Biochemist: The target is the transporter-associated domain-containing protein from Megamonas funiformis.

Target sequence: MPSIDDEDEDPQIIERQDGTWLVDGLISIEEFKEKFDIEELPEEDRDHFHTLGGFVVSYLGHIPTASEHFVWDEFRFEVVDMDRVRVDKILITRIPAPEEPLE

Starting minibinder: DRAYRRPLYFIFRNIEKNGYSPEDFLDLLEDFFSREQIERMKKEGIFERAVEKFADNLSEDEIAFFREQIEVVLNQ

All structures and binding changes discussed here are computed predictions, not laboratory measurements.

How would you categorise the binder substitutions Ala3→Met/Tyr4→Phe/Asp27→Ser/Glu30→Lys: affinity-enhancing, reducing or neutral?

Structural biologist: Neutral, as predicted, so the starting design remains the parent, the best so far. Binder positions 27 and 30 give up a backbone hydrogen bond and a salt bridge with target Arg86. Meanwhile, the binder's Met3 settles against target His48, and its Phe10 gains target Ile63. These losses and gains may offset each other.

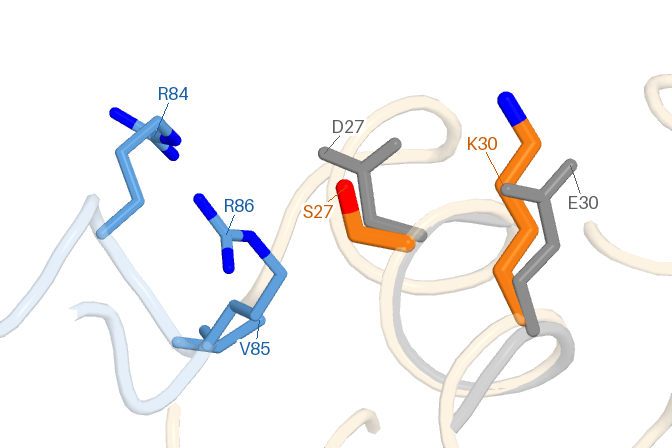
Asp27→Ser/Glu30→Lys near target Arg84, Val85 and Arg86, with old side chains gray, new ones orange and target residues blue. The close-ups each come from a single predicted structure, whose polar contacts are dashed; the text goes by what most predictions agree on, which may be fewer bonds.

Biochemist: Does Ile15→Val improve recognition of the target?

Structural biologist: No, predicted recognition is about the same, and the parent stays. In this design, neither side chain at this position in the binder's first helix keeps contact with the target.

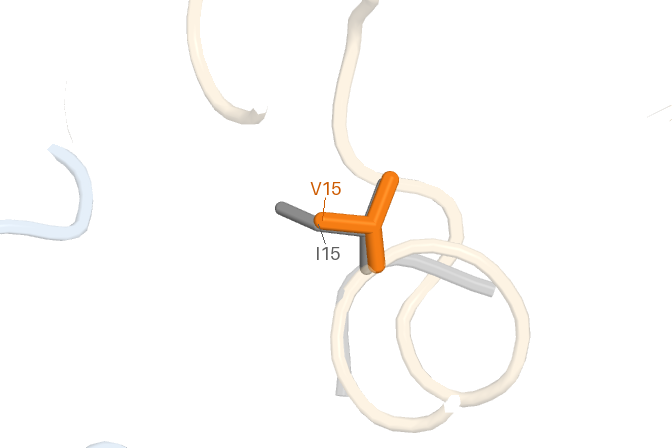
Ile15→Val, with no target residue close enough to draw.

Biochemist: Gain, loss or no change from Pro7→Thr/Asp27→Thr/Glu30→Gly/Gln37→Glu?

Structural biologist: A predicted loss. Binder Thr7 gains a hydrogen bond to the backbone of target His48, but removing binder Glu30 takes away a salt bridge to target Arg86. Binder Asp31, though unchanged, also loses its bridge to that arginine and its fit against target Gly54. Weaker charge pairing may be the cause, but no single substitution can be blamed.

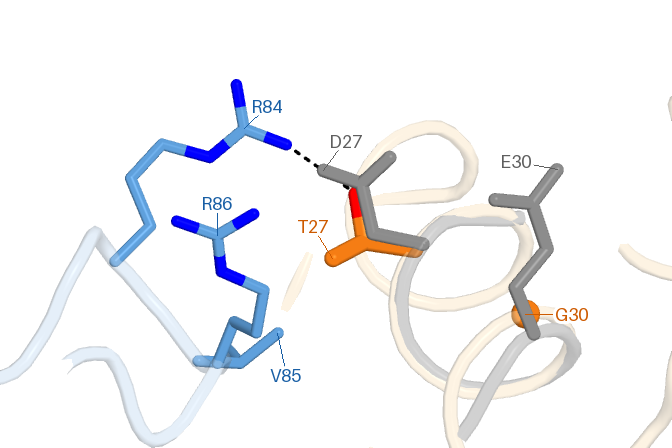
Asp27→Thr/Glu30→Gly beside target Arg84, Val85 and Arg86.

Biochemist: What is the verdict on Tyr9→Phe?

Structural biologist: Neutral in the prediction, so it is not kept. This ring on the binder's first helix makes no lasting target contact with or without its hydroxyl.

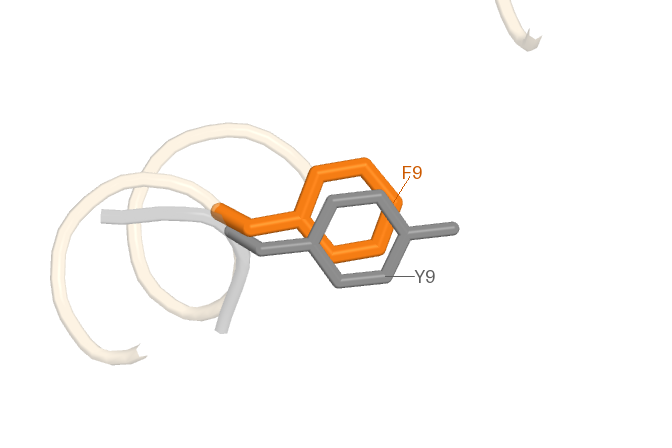
Tyr9→Phe, with no target residue near enough to show.

Biochemist: Does Ala3→Asn/Pro7→Ile/Glu30→Gly/Gln76→Asn raise, lower or preserve binding?

Structural biologist: It raises predicted binding, and this design becomes the parent. In the binder's first helix, Pro7 only grazes target His48, whereas Ile7 rests against it. Binder Phe32 also gains target Val57, although binder Leu28 loses target Val85 and Gly30 cannot form the old salt bridge to target Arg86. Neither new asparagine holds a steady contact here.

Isoleucine offers the histidine ring more nonpolar surface, which could explain the improvement, but the substitutions arrive together and none can claim the credit.

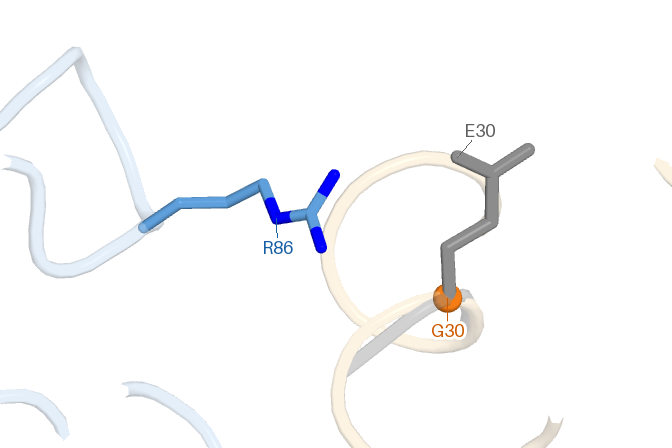
Glu30→Gly beside target Arg86.

Biochemist: I'm deciding whether to order Asp24→Arg/Gly30→Ala/Asp31→Glu/Phe32→Met. Does it bind better or worse than the parent?

Structural biologist: Far worse, by prediction, with no reliable placement of the binder. In the parent's second helix, Asp24 pairs with target Arg84, Asp31 pairs with target Arg86, and Phe32 lies against target Phe49 and Val57. Putting a positive charge opposite an arginine while reshaping those other side chains plausibly disrupts the whole binding face.

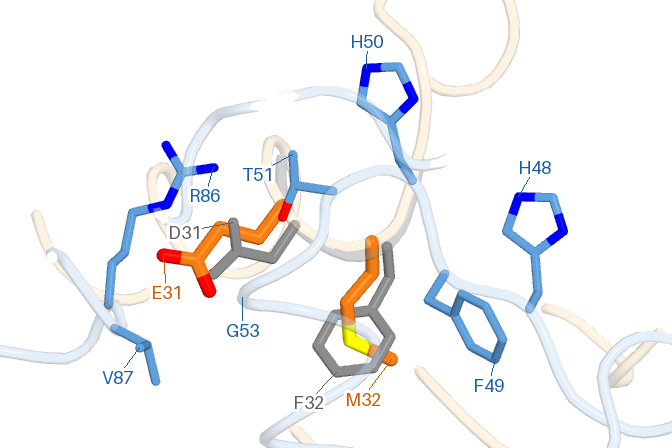
Asp31→Glu/Phe32→Met laid onto the parent's pose, near target His48, Phe49, His50, Thr51 and Arg86.

Biochemist: How would you categorise Asp31→Glu alone?

Structural biologist: Strongly affinity-reducing, as modelled. Binder Glu31 keeps the backbone-to-backbone hydrogen bonds with target His50 and Thr51. However, it loses aspartate's additional hydrogen bond to Thr51 and the salt bridge to target Arg86, bonding instead to the backbone of target Val87. The charge is unchanged, so the extra methylene probably carries the carboxylate past its partners.

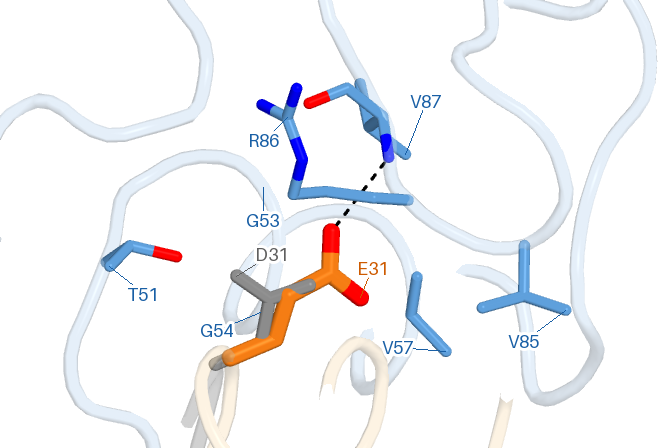
Asp31→Glu among target Thr51, Gly54, Arg86 and Val87.

Biochemist: Does Asp27→Thr improve recognition?

Structural biologist: No, predicted recognition worsens. In this parent, Asp27 on the second helix forms a salt bridge with target Arg84. Threonine keeps the contacts with target Arg86 and adds target Val85, but loses that bridge. The missing charge, or threonine's poorer fit to a helix, may matter. Serine is tolerated here in the earlier combined design, so an acid is not always required.

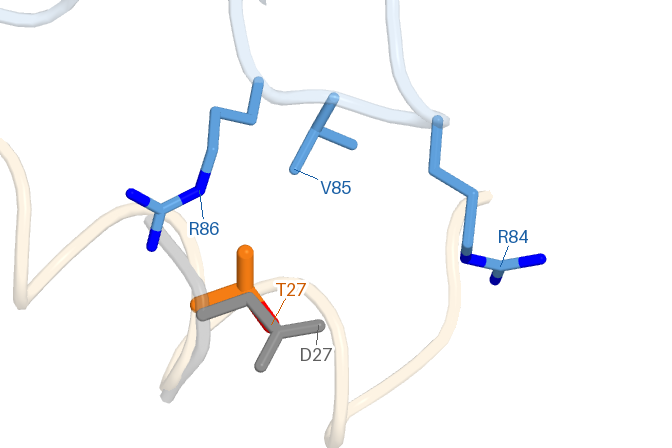
Asp27→Thr facing target Arg84, Val85 and Arg86.

Biochemist: Gain, loss or no change from Ile15→Val on the current parent?

Structural biologist: A computed loss. Binder Ile15 now brushes target Val85, and the shorter valine does not, while binder Leu28 gains that same residue and binder Phe32 gains target Gly54. These contacts do not really explain the drop. Still, a substitution that is neutral in one parent can be costly in another.

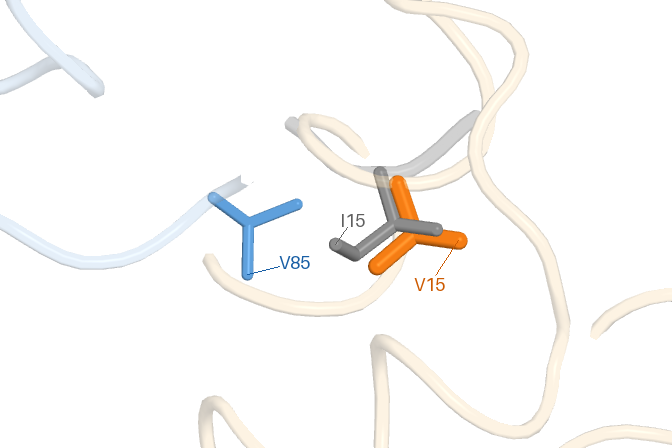
Ile15→Val near target Val85.

Biochemist: Your verdict on Asp31→Ser?

Structural biologist: Detrimental, the prediction says. Binder Ser31 retains backbone hydrogen bonding with target His50 and Thr51, but loses the salt bridge to target Arg86 and the close fit against that arginine and target Gly54. Taken with the larger loss for glutamate, this suggests that the site suits both aspartate's charge and its length.

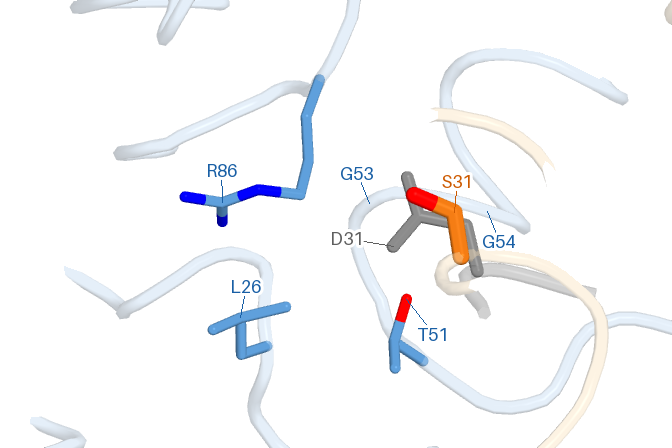
Asp31→Ser among target Leu26, Thr51, Gly53, Gly54 and Arg86.

Biochemist: Tell me whether Asn14→Thr/Ile15→Met/Leu28→Tyr/Phe32→Tyr raises, lowers or preserves binding.

Structural biologist: It lowers predicted binding sharply, and the bound arrangement becomes uncertain. The parent's Asn14 and Leu28 lean on target Ile63, while its Phe32 meets target Phe49 and Val57. Tyrosines may bring too much bulk and polarity to this greasy surface, though their effect cannot be separated from the other substitutions.

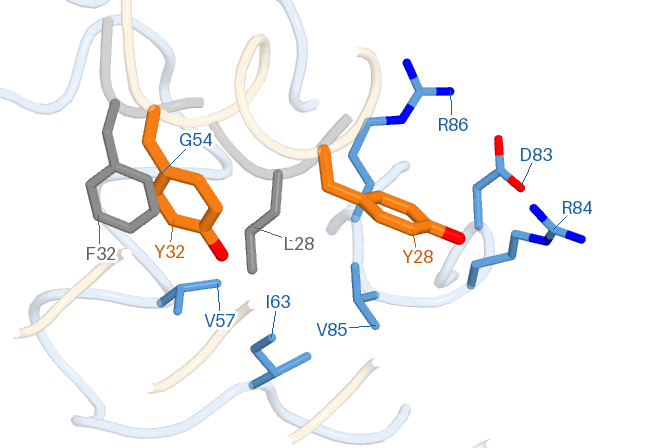
Leu28→Tyr/Phe32→Tyr near target Gly54, Val57, Ile63 and Val85.

Biochemist: Suppose I order Asn14→Asp/Asp27→Pro/Gly30→Ser/Phe33→Leu. Should I expect better or worse binding than the parent's?

Structural biologist: Expect far worse; no trustworthy complex emerges. Proline at binder position 27 removes the acid facing target Arg84 and may distort the second helix. Binder Asp14 would also put a charge beside nonpolar target Ile63, and Leu33 removes the loop's aromatic contact with target His48. Any of these could contribute.

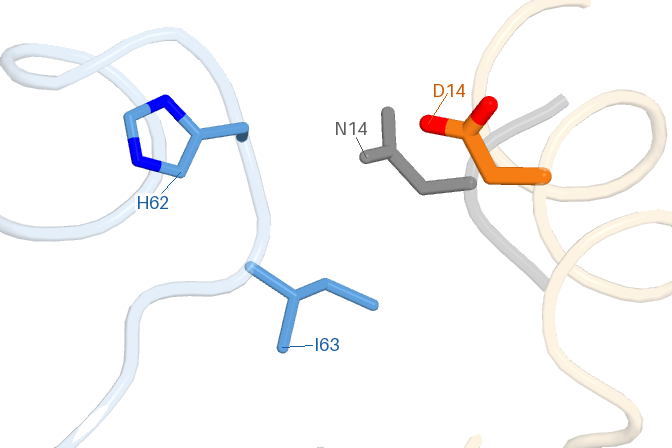
Asn14→Asp laid onto the parent's pose, beside target His62 and Ile63.

Biochemist: Is Gln37→Glu affinity-enhancing, reducing or neutral?

Structural biologist: Neutral by prediction, so the parent stands. Gln37, in the binder's third helix, only skims target His48, while glutamate hydrogen-bonds to it. A new hydrogen bond need not help, perhaps because its partners give up bonds to water to make it.

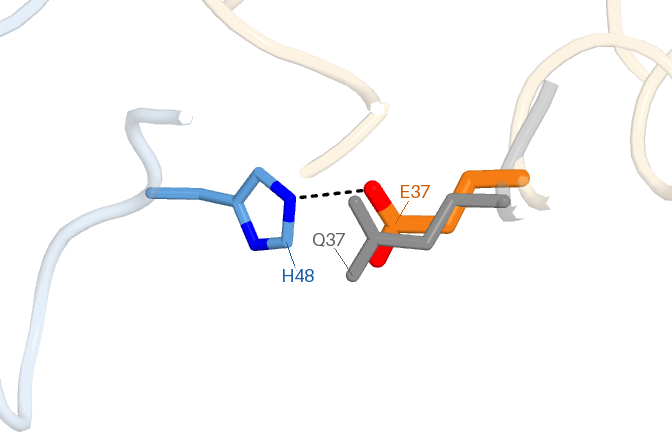
Gln37→Glu beside target His48.

Biochemist: Does Phe10→Leu give better recognition?

Structural biologist: No, modelled recognition worsens. Phe10 on the binder's first helix spans target Val57, Gly61 and His62, whereas leucine reaches only the glycine. Binder Ile7 also slips off target His48, and binder Ser34 off target His50. The broad ring seems to cover this surface in a way that a smaller hydrophobic side chain cannot.

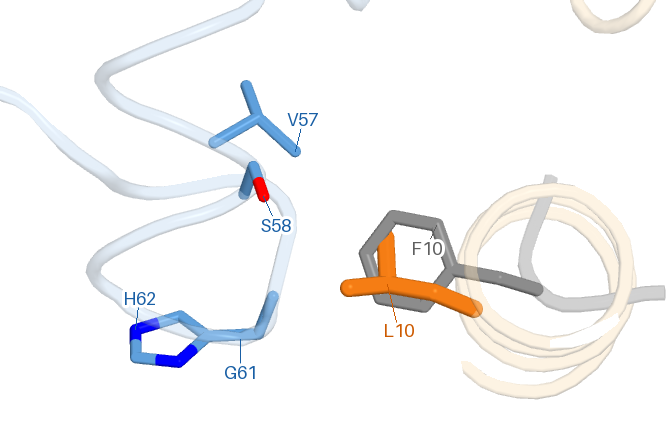
Phe10→Leu near target Val57, Ser58, Gly61 and His62.

Biochemist: Gain, loss or no change with Asp24→Asn?

Structural biologist: A loss in predicted binding. Binder Asn24 still sits against target Val85, but the salt bridge to target Arg84 is gone. Since the amide is nearly the same size as the acid, charge is the likely reason.

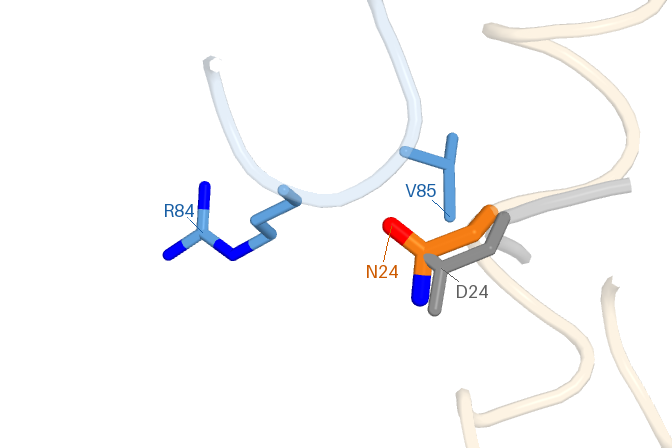
Asp24→Asn beside target Arg84 and Val85.

Biochemist: And the verdict on Arg2→Lys/Asp24→Arg/Asp27→Tyr/Asp31→Trp?

Structural biologist: Severely detrimental in the prediction, which cannot place the binder with confidence. The design removes the aspartates that pair with target Arg84 and Arg86, and puts tryptophan where even glutamate fares badly. Lost charge pairing and crowding are both plausible causes.

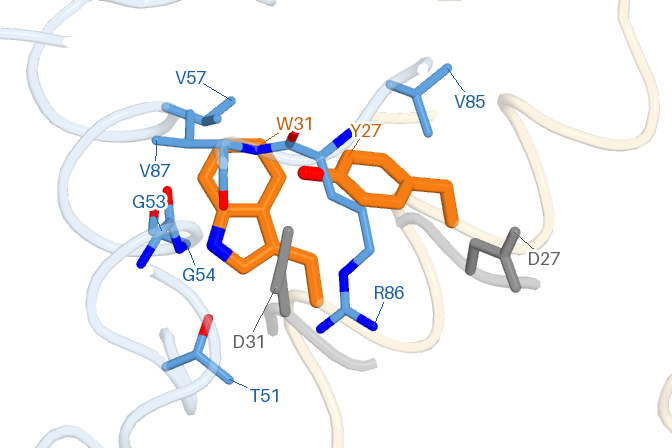
Asp27→Tyr/Asp31→Trp laid onto the parent's pose, near target Thr51, Gly54, Val85 and Arg86.

Biochemist: Does Phe32→Asn raise, lower or preserve binding?

Structural biologist: It greatly lowers computed binding, leaving no dependable docked structure. Phe32, at the end of the binder's second helix, nestles against target Phe49 and Val57. A small polar amide is a poor replacement there, which suggests that this nonpolar contact anchors the interface.

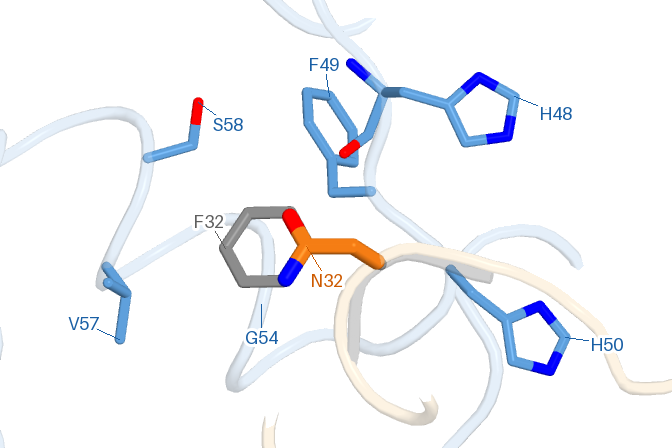
Phe32→Asn near target His48, Phe49, Gly54 and Val57.

Biochemist: I'm considering ordering Asn14→Gln. Is it better or worse than the parent?

Structural biologist: Better; predicted binding improves, and the substitution is carried forward. Asn14 on the binder's first helix lies against target Ile63. Glutamine keeps that contact, extends to target His62 and hydrogen-bonds to the backbone of Ile63. The extra methylene apparently gives the amide the reach to engage this target loop.

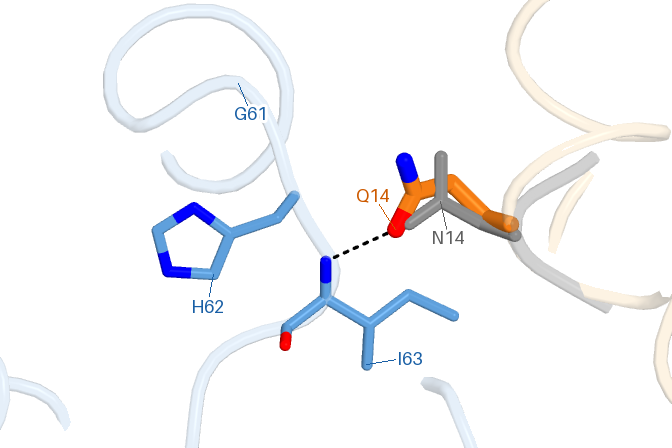
Asn14→Gln beside target Gly61, His62 and Ile63.

Biochemist: Which category does Glu60→Pro fall into?

Structural biologist: Affinity-neutral, as computed, so it is not adopted. The position lies in the binder's fifth helix, where neither residue makes a sustained contact with the target.

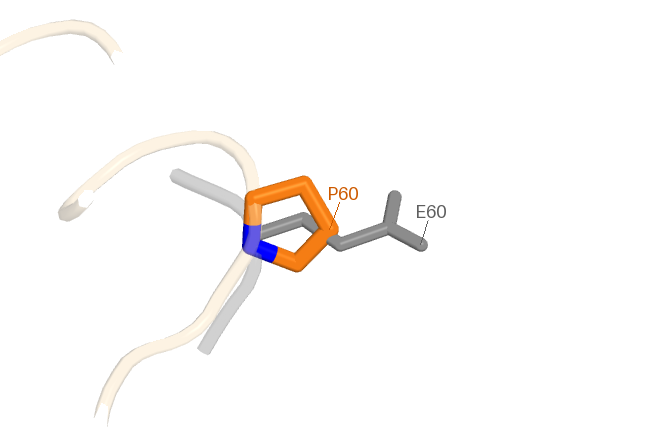
Glu60→Pro, with no target residue within drawing range.

Biochemist: Which design comes out best overall?

Structural biologist: The one carrying Ala3→Asn/Pro7→Ile/Asn14→Gln/Glu30→Gly/Gln76→Asn. It is predicted to bind far better than the starting design, and its interface is modelled with confidence.

Final sequence: DRNYRRILYFIFRQIEKNGYSPEDFLDLLGDFFSREQIERMKKEGIFERAVEKFADNLSEDEIAFFREQIEVVLNN

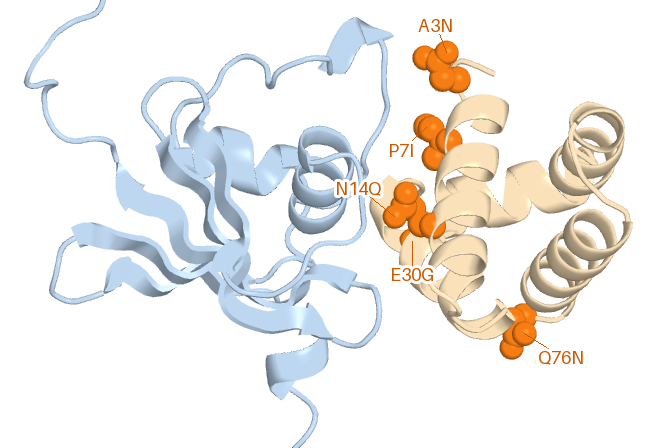
The whole final complex, with the target pale blue, the binder pale orange and side chains that differ from the start as orange spheres.

Biochemist: So what does this target want from a binder?

Structural biologist: The predictions favor short acids facing the target's arginines, alongside a well-fitted nonpolar patch. On the binder's second helix, Asp31 bonds with target His50, Thr51 and Arg86, and Phe32 covers target Phe49 and Val57. Aspartate is also preferred at binder positions 24 and 27, opposite target Arg84 and Arg86.

On the binder's first helix, they favor an aromatic ring at position 10, over target Val57 and Gly61, and glutamine at 14, long enough to reach the backbone of target Ile63. Binder Ile15 is worth keeping, though the reason is unclear. Binder Ile7 against target His48 belongs to the best design, as does binder Asn3, which there hydrogen-bonds to the backbone of target Arg46, but neither is tested alone.

They argue against lengthening or shrinking binder Asp31, neutralising its Asp24, trimming its Phe10 or replacing its Phe32 with a small polar residue. The substitutions at binder positions 9 and 60, away from the target, make little predicted difference.